A tryptophan, the only one in the chain, sits beside a histidine on a largely helical surface of an Acetobacteraceae aldolase, among leucines and charged side chains. This surface is the target of a nanobody, and the target sequence may be just one domain of the enzyme. Every structure and outcome here is a computed prediction, with no laboratory measurement behind it.

Target: MPTTLQDREQAFEAKFAHDEEVRFLTRARRDKLFAHWAATELRLSEADTNALVKAVIAIPDGPGHEQALLRHVGDRLRGRSAGSEASLAAALGRCMEQAKLLEATADRSGTA

Starting nanobody: EVQLVESGGGLVQAGGSLRLSCVASGIPISLLSLAWYRQPPGNERDWVATIFGESTNYADSVKGRFTVSRDNAKNTLYLQMNSLEPEDTATYYCWDYILEIWGQGTLVTVSS

Co-folded model of the target and the binder:
């Protein structure tokens, strides 16, 4: 079906908004996984795990988000081998890959 | 669509054992971060156990008696409950932290 210029522009804007929502959700899932990884390394109680997840989710979006995330978790893991810059980066990368697989596999209907 | 379905509940005498199952559908269970919760009659849901990767964590009230495990080939999370006490009476739920989905629950009744 042919589209007007306005219809094509509206379709592009809708796709862009959806793609950004998916990227945001995927990063949010990465951050949750990262907090759970850290909680496991620290052997936190369930209550303390939930507090760490809440703190991680509250880190503001924007250009400094990953640095703030790594700093927050890194400060908690200071002095442990899991808290080295290399270990933190590797863990975050694994969490991102897992978040991408969740996105690719799970049907996201706006309730994820 | 992703679903979690619990089974294996029933009536058991104090001191007995049960194994609960939580079958995941629509996604490989290895991608999920799963927990067992329970809701005693007339009370709120309480955390029981979490499995994240190869790491497990338990509420103090069930430590040493309950074991959580995962069989990726059967896409199933298990809760082995030993030395059951009447206070373990509850509806047991499977939960995924990342997708934030619940199963429908399975009732466990422990008689004295």
């Amino acid at each position: 079906m042919p589209t007007t210029l306005q219809d094509r522009e509206q379709a592009f804007e809708a796709k862009f908004a959806h793609d950004e929502e998916v990227r945001f959700l995927t990063r949010a899932r990465r951050d949750k996984l990262f907090a759970h990884w850290a909680a496991t390394e620290l052997r936190l109680s369930e209550a303390d795990t939930n507090a760490l997840v809440k703190a991680v989710i509250a880190i503001p979006d924007g250009p400094g988000h990953e640095q703030a995330l790594l700093r927050h978790v890194g400060d908690r893991l200071r002095g442990r081998s899991a808290g080295s810059e290399a270990s933190l980066a590797a863990a975050l990368g694994r969490c991102m890959e897992q978040a991408k697989l969740l996105e690719a596999t799970a049907d996201r209907s706006g309730t994820a | 669509e992703v679903q979690l379905v619990e089974s294996g509940g029933g009536l058991v005498q104090a001191g007995g054992s049960l194994r609960l199952s939580c079958v995941a559908s629509g996604i490989p269970i290895s991608l999920l971060s799963l927990a067992w919760y329970r809701q005693p009659p007339g009370n709120e849901r309480d955390w029981v156990a979490t499995i994240f990767g190869e790491s497990t964590n338990y509420a103090d009230s069930v430590k040493g008696r309950f074991t959580v495990s995962r069989d990726n080939a059967k896409n199933t999370l298990y809760l082995q409950m030993n030395s059951l006490e009447p206070e373990d009476t509850a509806t047991y739920y499977c939960w995924d932290y990342i997708l934030e989905i619940w199963g429908q629950g399975t009732l466990v009744t422990v008689s004295s």

Numbering runs sequentially along each chain and follows no antibody scheme. Mutations are always in the nanobody, and target residues are marked as such. At the start, CDR1 lies against target Q98, L101, L102 and T105, CDR2 covers the area around target W37, and CDR3 spans target K32, L33, H36 and L102.

The first candidate combines F52L in CDR2 with Y97I and L99F in CDR3. F52 rests on target L33, H36 and W37, Y97 on target H36, and L99 on target L102 and A106. Predicted affinity rises sharply, making this the current lead. The pose shifts: L52 meets target L33, R94 and C95, I97 meets target K32, L33 and H36, and F99 keeps target L102 while reaching target A112. Nanobody W95 gains target H36, and framework D60 forms a salt bridge with target R43. Trading two aromatics for smaller side chains may let the loops seat better, though no single mutation can be credited.

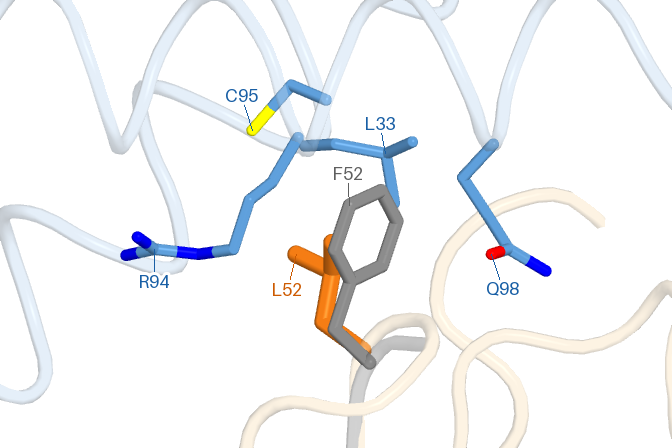
F52L near target L33, R94, C95 and Q98, with the old binder laid onto the new pose, the old side chain gray, the new one orange and target residues blue. These views use one predicted model apiece and draw its polar contacts as dashes; the text counts only contacts that most of the models share.

Next come L52F, G53S and I98A. L52 touches target L33, R94 and C95, G53 grazes target Q98, and I98 nestles among target R29, L33 and L102. Predicted affinity falls steeply, and no reliable pose emerges. Alanine probably leaves a hydrophobic gap at 98, but the CDR2 changes may contribute.

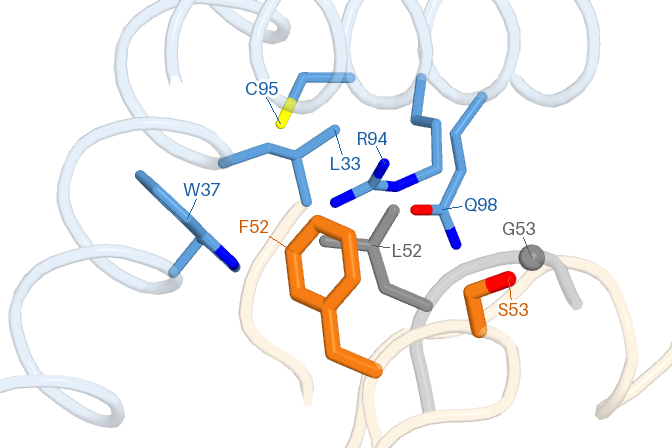
L52F and G53S with target L33, W37, R94, C95 and Q98.

L32H alters a CDR1 leucine that only brushes target Q98. The fall in predicted affinity is large, and the nanobody cannot be placed with confidence. So faint a contact does not explain this; the leucine may support the loop's own shape.

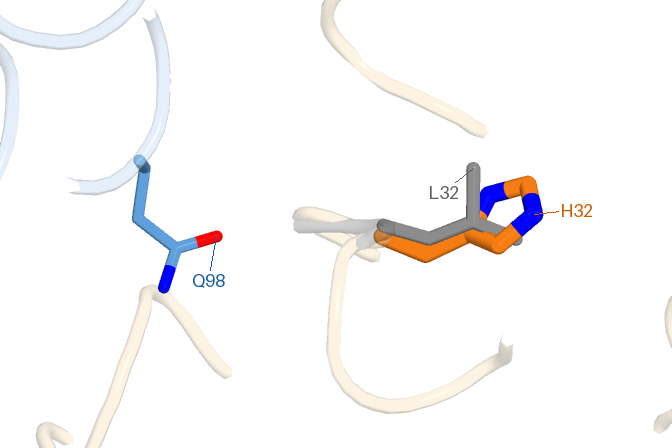
L32H beside target Q98.

I98E replaces the isoleucine lying against target R29, L33 and L102, whose backbone hydrogen-bonds to target K32. Predicted affinity falls a long way, leaving no dependable pose. Despite the positive charges nearby, a carboxylate is probably costly to bury between two leucines.

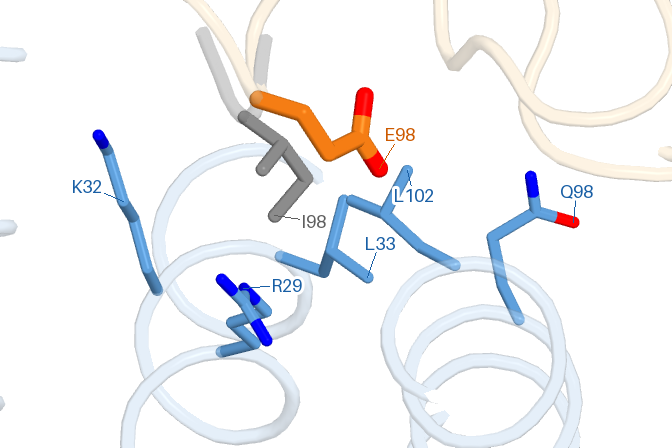
I98E among target R29, K32, L33, Q98 and L102.

I97V, I98V and F99L shrink the CDR3 stretch that covers target R29, K32, L33, H36, L102 and A112. Predicted affinity falls heavily and the binding mode becomes uncertain. All three remain hydrophobic, which suggests that size and shape matter too.

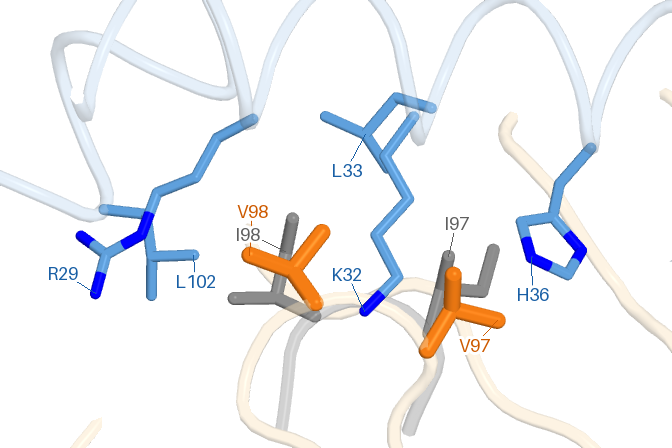
I97V and I98V with target R29, K32, L33, H36 and L102.

L31A shortens a CDR1 side chain resting on target L101. Predicted affinity rises, and the candidate becomes the current lead. A31 touches both target L101 and L102, while nanobody I98 and E100 take over from I97 in packing against target K32. The smaller side chain likely lets CDR1 sit closer to the helix.

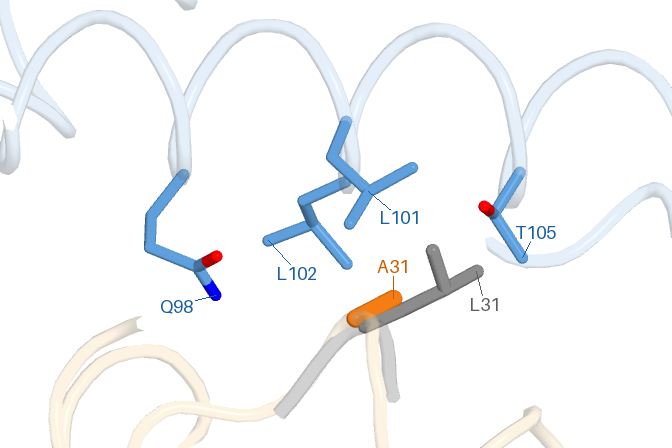
L31A facing target Q98, L101, L102 and T105.

N57D and E100P change an asparagine hydrogen-bonded to target T40 and E41 and a glutamate salt-bridged to target K32. A steep fall in predicted affinity follows, with no trustworthy pose. Aspartate may be repelled by target E41, and proline removes the charge pair while constraining CDR3.

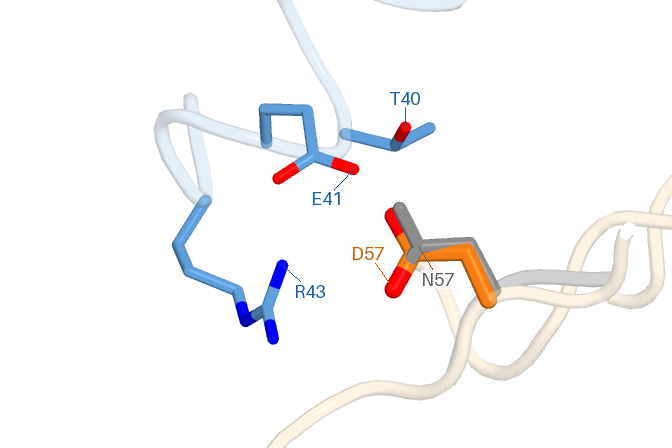
N57D near target T40, E41 and R43, with the variant laid onto the earlier design's pose.

In CDR1, S30Y, L32N and S33I replace residues that all skim target Q98, with S30 also near target L101 and S33 near target L33. Predicted affinity falls sharply, and the model settles on no clear arrangement. Added bulk may crowd the helix, and, as with histidine, a polar residue at 32 may unsettle the loop.

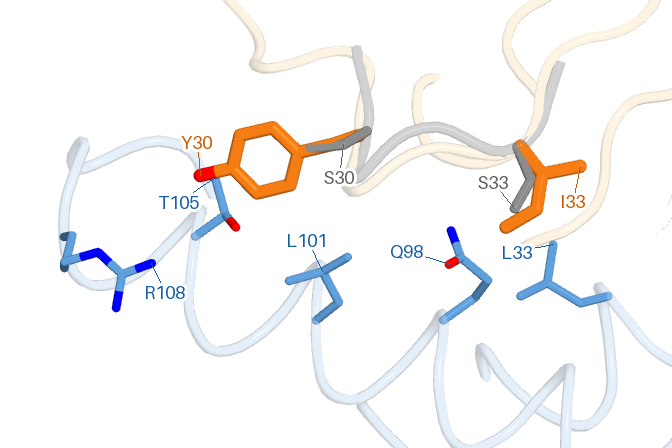
S30Y and S33I near target L33, Q98, L101, T105 and R108, with the variant laid onto the earlier design's pose.

Another candidate carries P28Q, G53T and Y58S. P28 leans on target T105, G53 is just within reach of target Q98, and the Y58 backbone hydrogen-bonds to target R43. Predicted affinity falls far below the current lead's. T53 and its CDR1 neighbors gain contacts with target Q98, but Q28 and S58 hold none steadily, and L52 trades target L33 and C95 for target W37. Extra contact with the glutamine apparently cannot offset the lost packing.

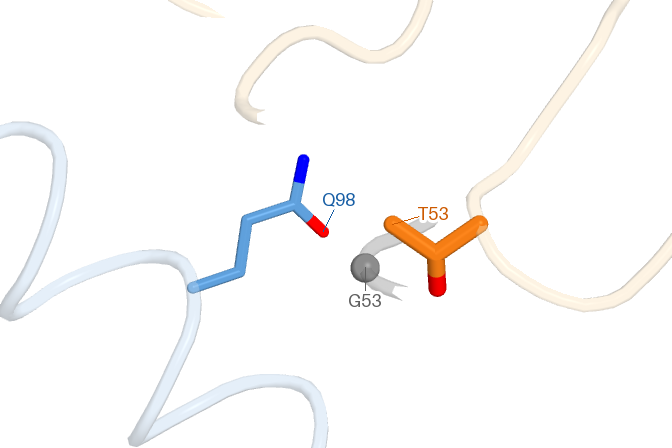
G53T beside target Q98.

G26A and N57G alter a CDR1 glycine with no steady contact and the CDR2 asparagine bonded to target T40 and E41. Predicted affinity rises, and both mutations enter the current lead. A26 grazes target S109 and T111, and G57 only brushes target T40. Nanobody I27 gains target L102, Y37 gains target E46, and L52 gains target H36 while leaving target C95. The asparagine's hydrogen bonds appear dispensable, perhaps because the nanobody packs better after the pair of changes.

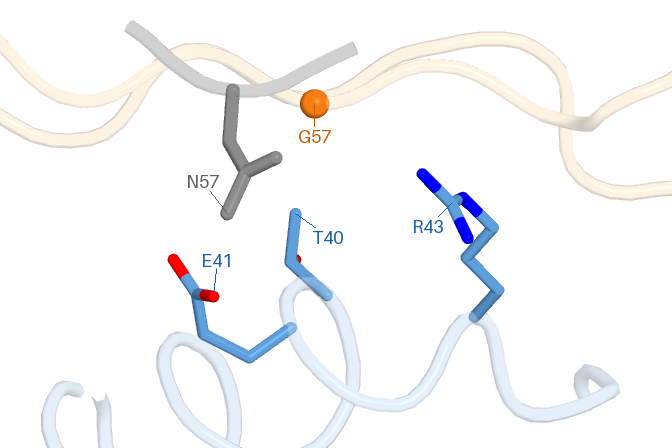
N57G near target T40, E41 and R43.

P28S, A31L and F99N are tested together. P28 touches target T105, A31 target Q98, L101, L102 and T105, and F99 target L102. Predicted affinity falls markedly. S28 and N99 make no lasting contact, and both L31 and I27 lose target L102. Uncovering that leucine is a plausible cause.

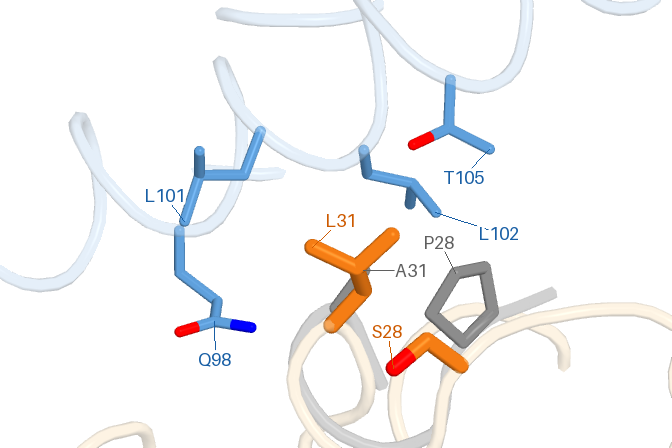
A31L and P28S with target Q98, L101, L102 and T105.

S55A, G57Y and I98F follow. S55 lightly touches target W37 and R94, G57 skims target T40, and I98 fits among target R29, K32, L33 and L102. The result is a large fall in predicted affinity and an unresolved pose. Either new ring could be too bulky for its space.

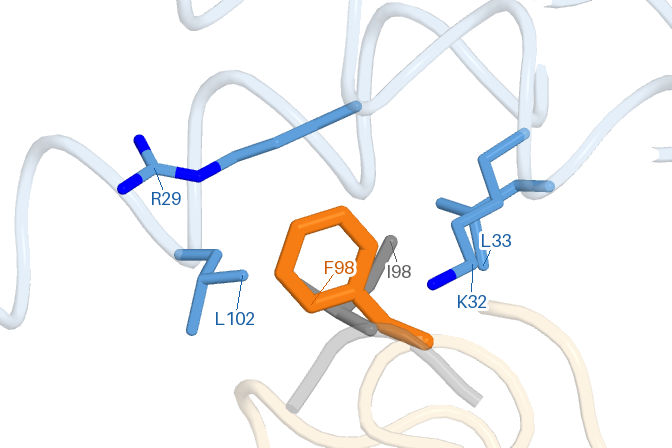
I98F among target R29, K32, L33 and L102.

I97M and F99V flank I98. I97 rests on target H36 with a backbone hydrogen bond to target K32, and F99 rests on target L102. Predicted affinity falls. M97 reaches target L33 and H36 but lacks the hydrogen bond, V99 has no steady partner, and nanobody A31 slips off target L102. Valine may be too short to replace the ring.

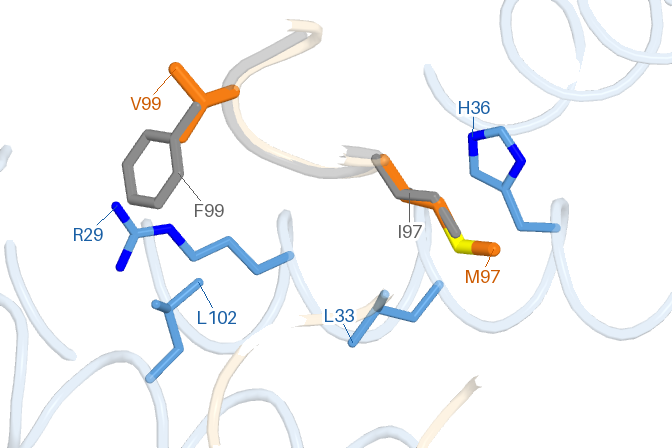
I97M and F99V with target R29, L33, H36 and L102.

A31S and Y58G change the alanine against target Q98, L101, L102 and T105 and a tyrosine now only grazing target R43. Predicted affinity holds about level, and the current lead stays. S31 keeps the alanine's contacts and adds a hydrogen bond to target T105, while G58 still skims target R43. A small residue seems sufficient at 31, and the ring at 58 seems to add little.

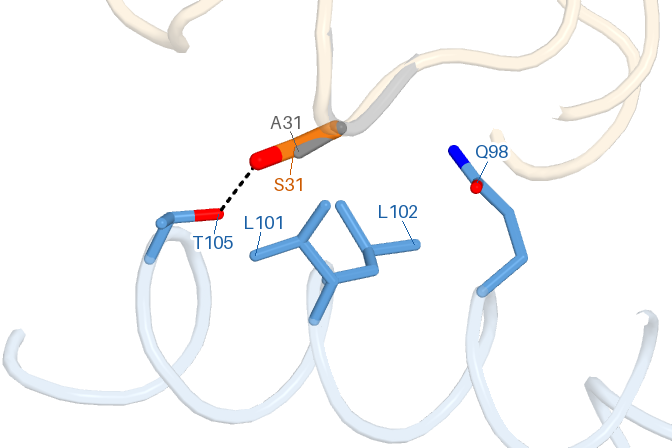
A31S facing target Q98, L101, L102 and T105.

S30F, G53A and S55R enlarge three small residues. The S30 backbone hydrogen-bonds to target Q98, G53 lies near it, and S55 brushes target W37 and R94. Predicted affinity falls steeply, without a credible pose. Crowding is a possible reason, as is repulsion between the new arginine and target R94.

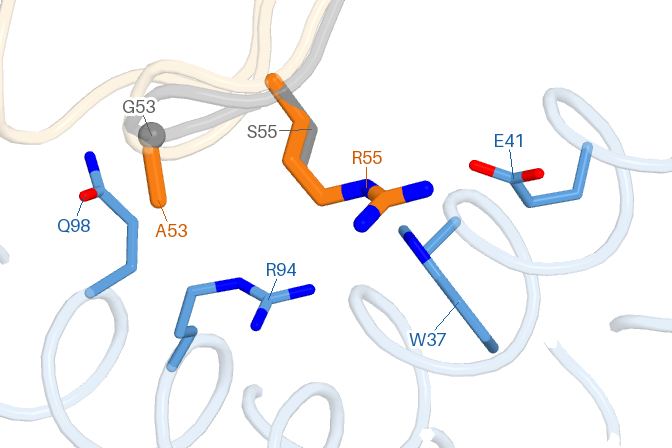
S55R and G53A near target W37, E41, R94 and Q98, with the variant laid onto the earlier design's pose.

Y58A and I97P replace the tyrosine near target R43 and the isoleucine that contacts target K32 and H36. Predicted affinity falls greatly, and the placement is uncertain. Since glycine is tolerated at 58 alongside A31S, the likelier cause is proline distorting the CDR3 backbone.

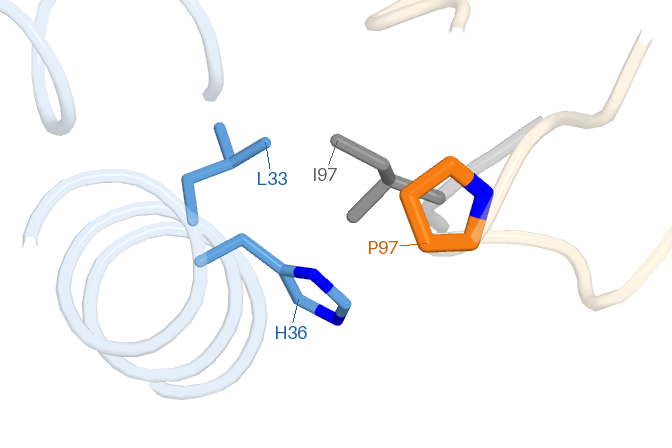
I97P near target L33 and H36, with the variant laid onto the earlier design's pose.

F99P removes the ring lying on target L102. Predicted affinity again falls sharply, and no convincing pose remains. Proline probably both sacrifices the packing and bends the loop beside I98.

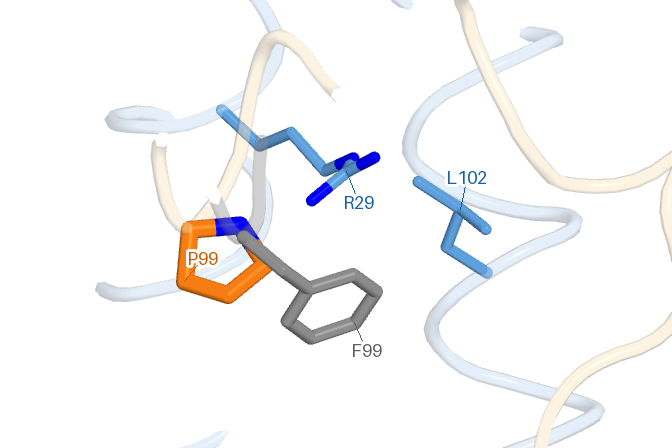
F99P near target R29 and L102.

The best design overall carries G26A, L31A, F52L, N57G, Y97I and L99F. Its modelled interface is confident, and its predicted affinity is far above the starting nanobody's.

Final nanobody: EVQLVESGGGLVQAGGSLRLSCVASAIPISALSLAWYRQPPGNERDWVATILGESTGYADSVKGRFTVSRDNAKNTLYLQMNSLEPEDTATYYCWDIIFEIWGQGTLVTVSS

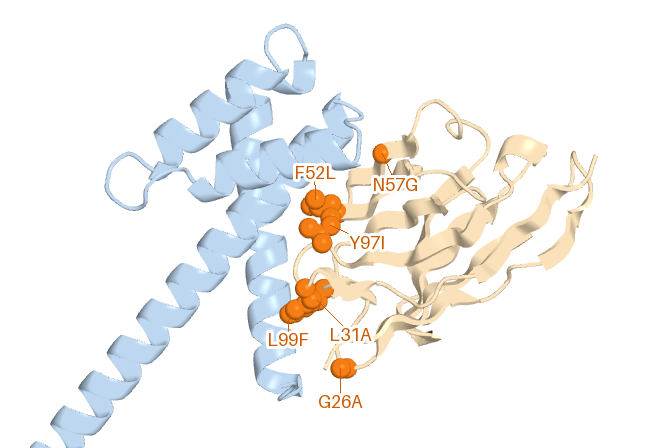
The whole final complex, with the target pale blue, the nanobody pale orange and side chains that differ from the start as orange spheres.

Against this target, the predictions favor hydrophobic cover of target L33, H36 and L102. Nanobody I98 bridges the two leucines, with I97 on target H36 and F99 on target L102, while L52 lies against target L33, H36 and W37. They also favor a small residue at 31, alanine or serine, and keeping L32. Around this core, the best design pairs nanobody E100, D60 and R45 with target K32, R43 and E46 respectively, though none of these salt bridges is tested alone.

The clearest things to avoid, each isolated by a single mutation, are glutamate at 98, proline at 99 and histidine at 32. Combined mutations also argue, less firmly, against other prolines in CDR3, shrinking its hydrophobic side chains, replacing P28, or adding bulk at 30, 53, 55 and 57.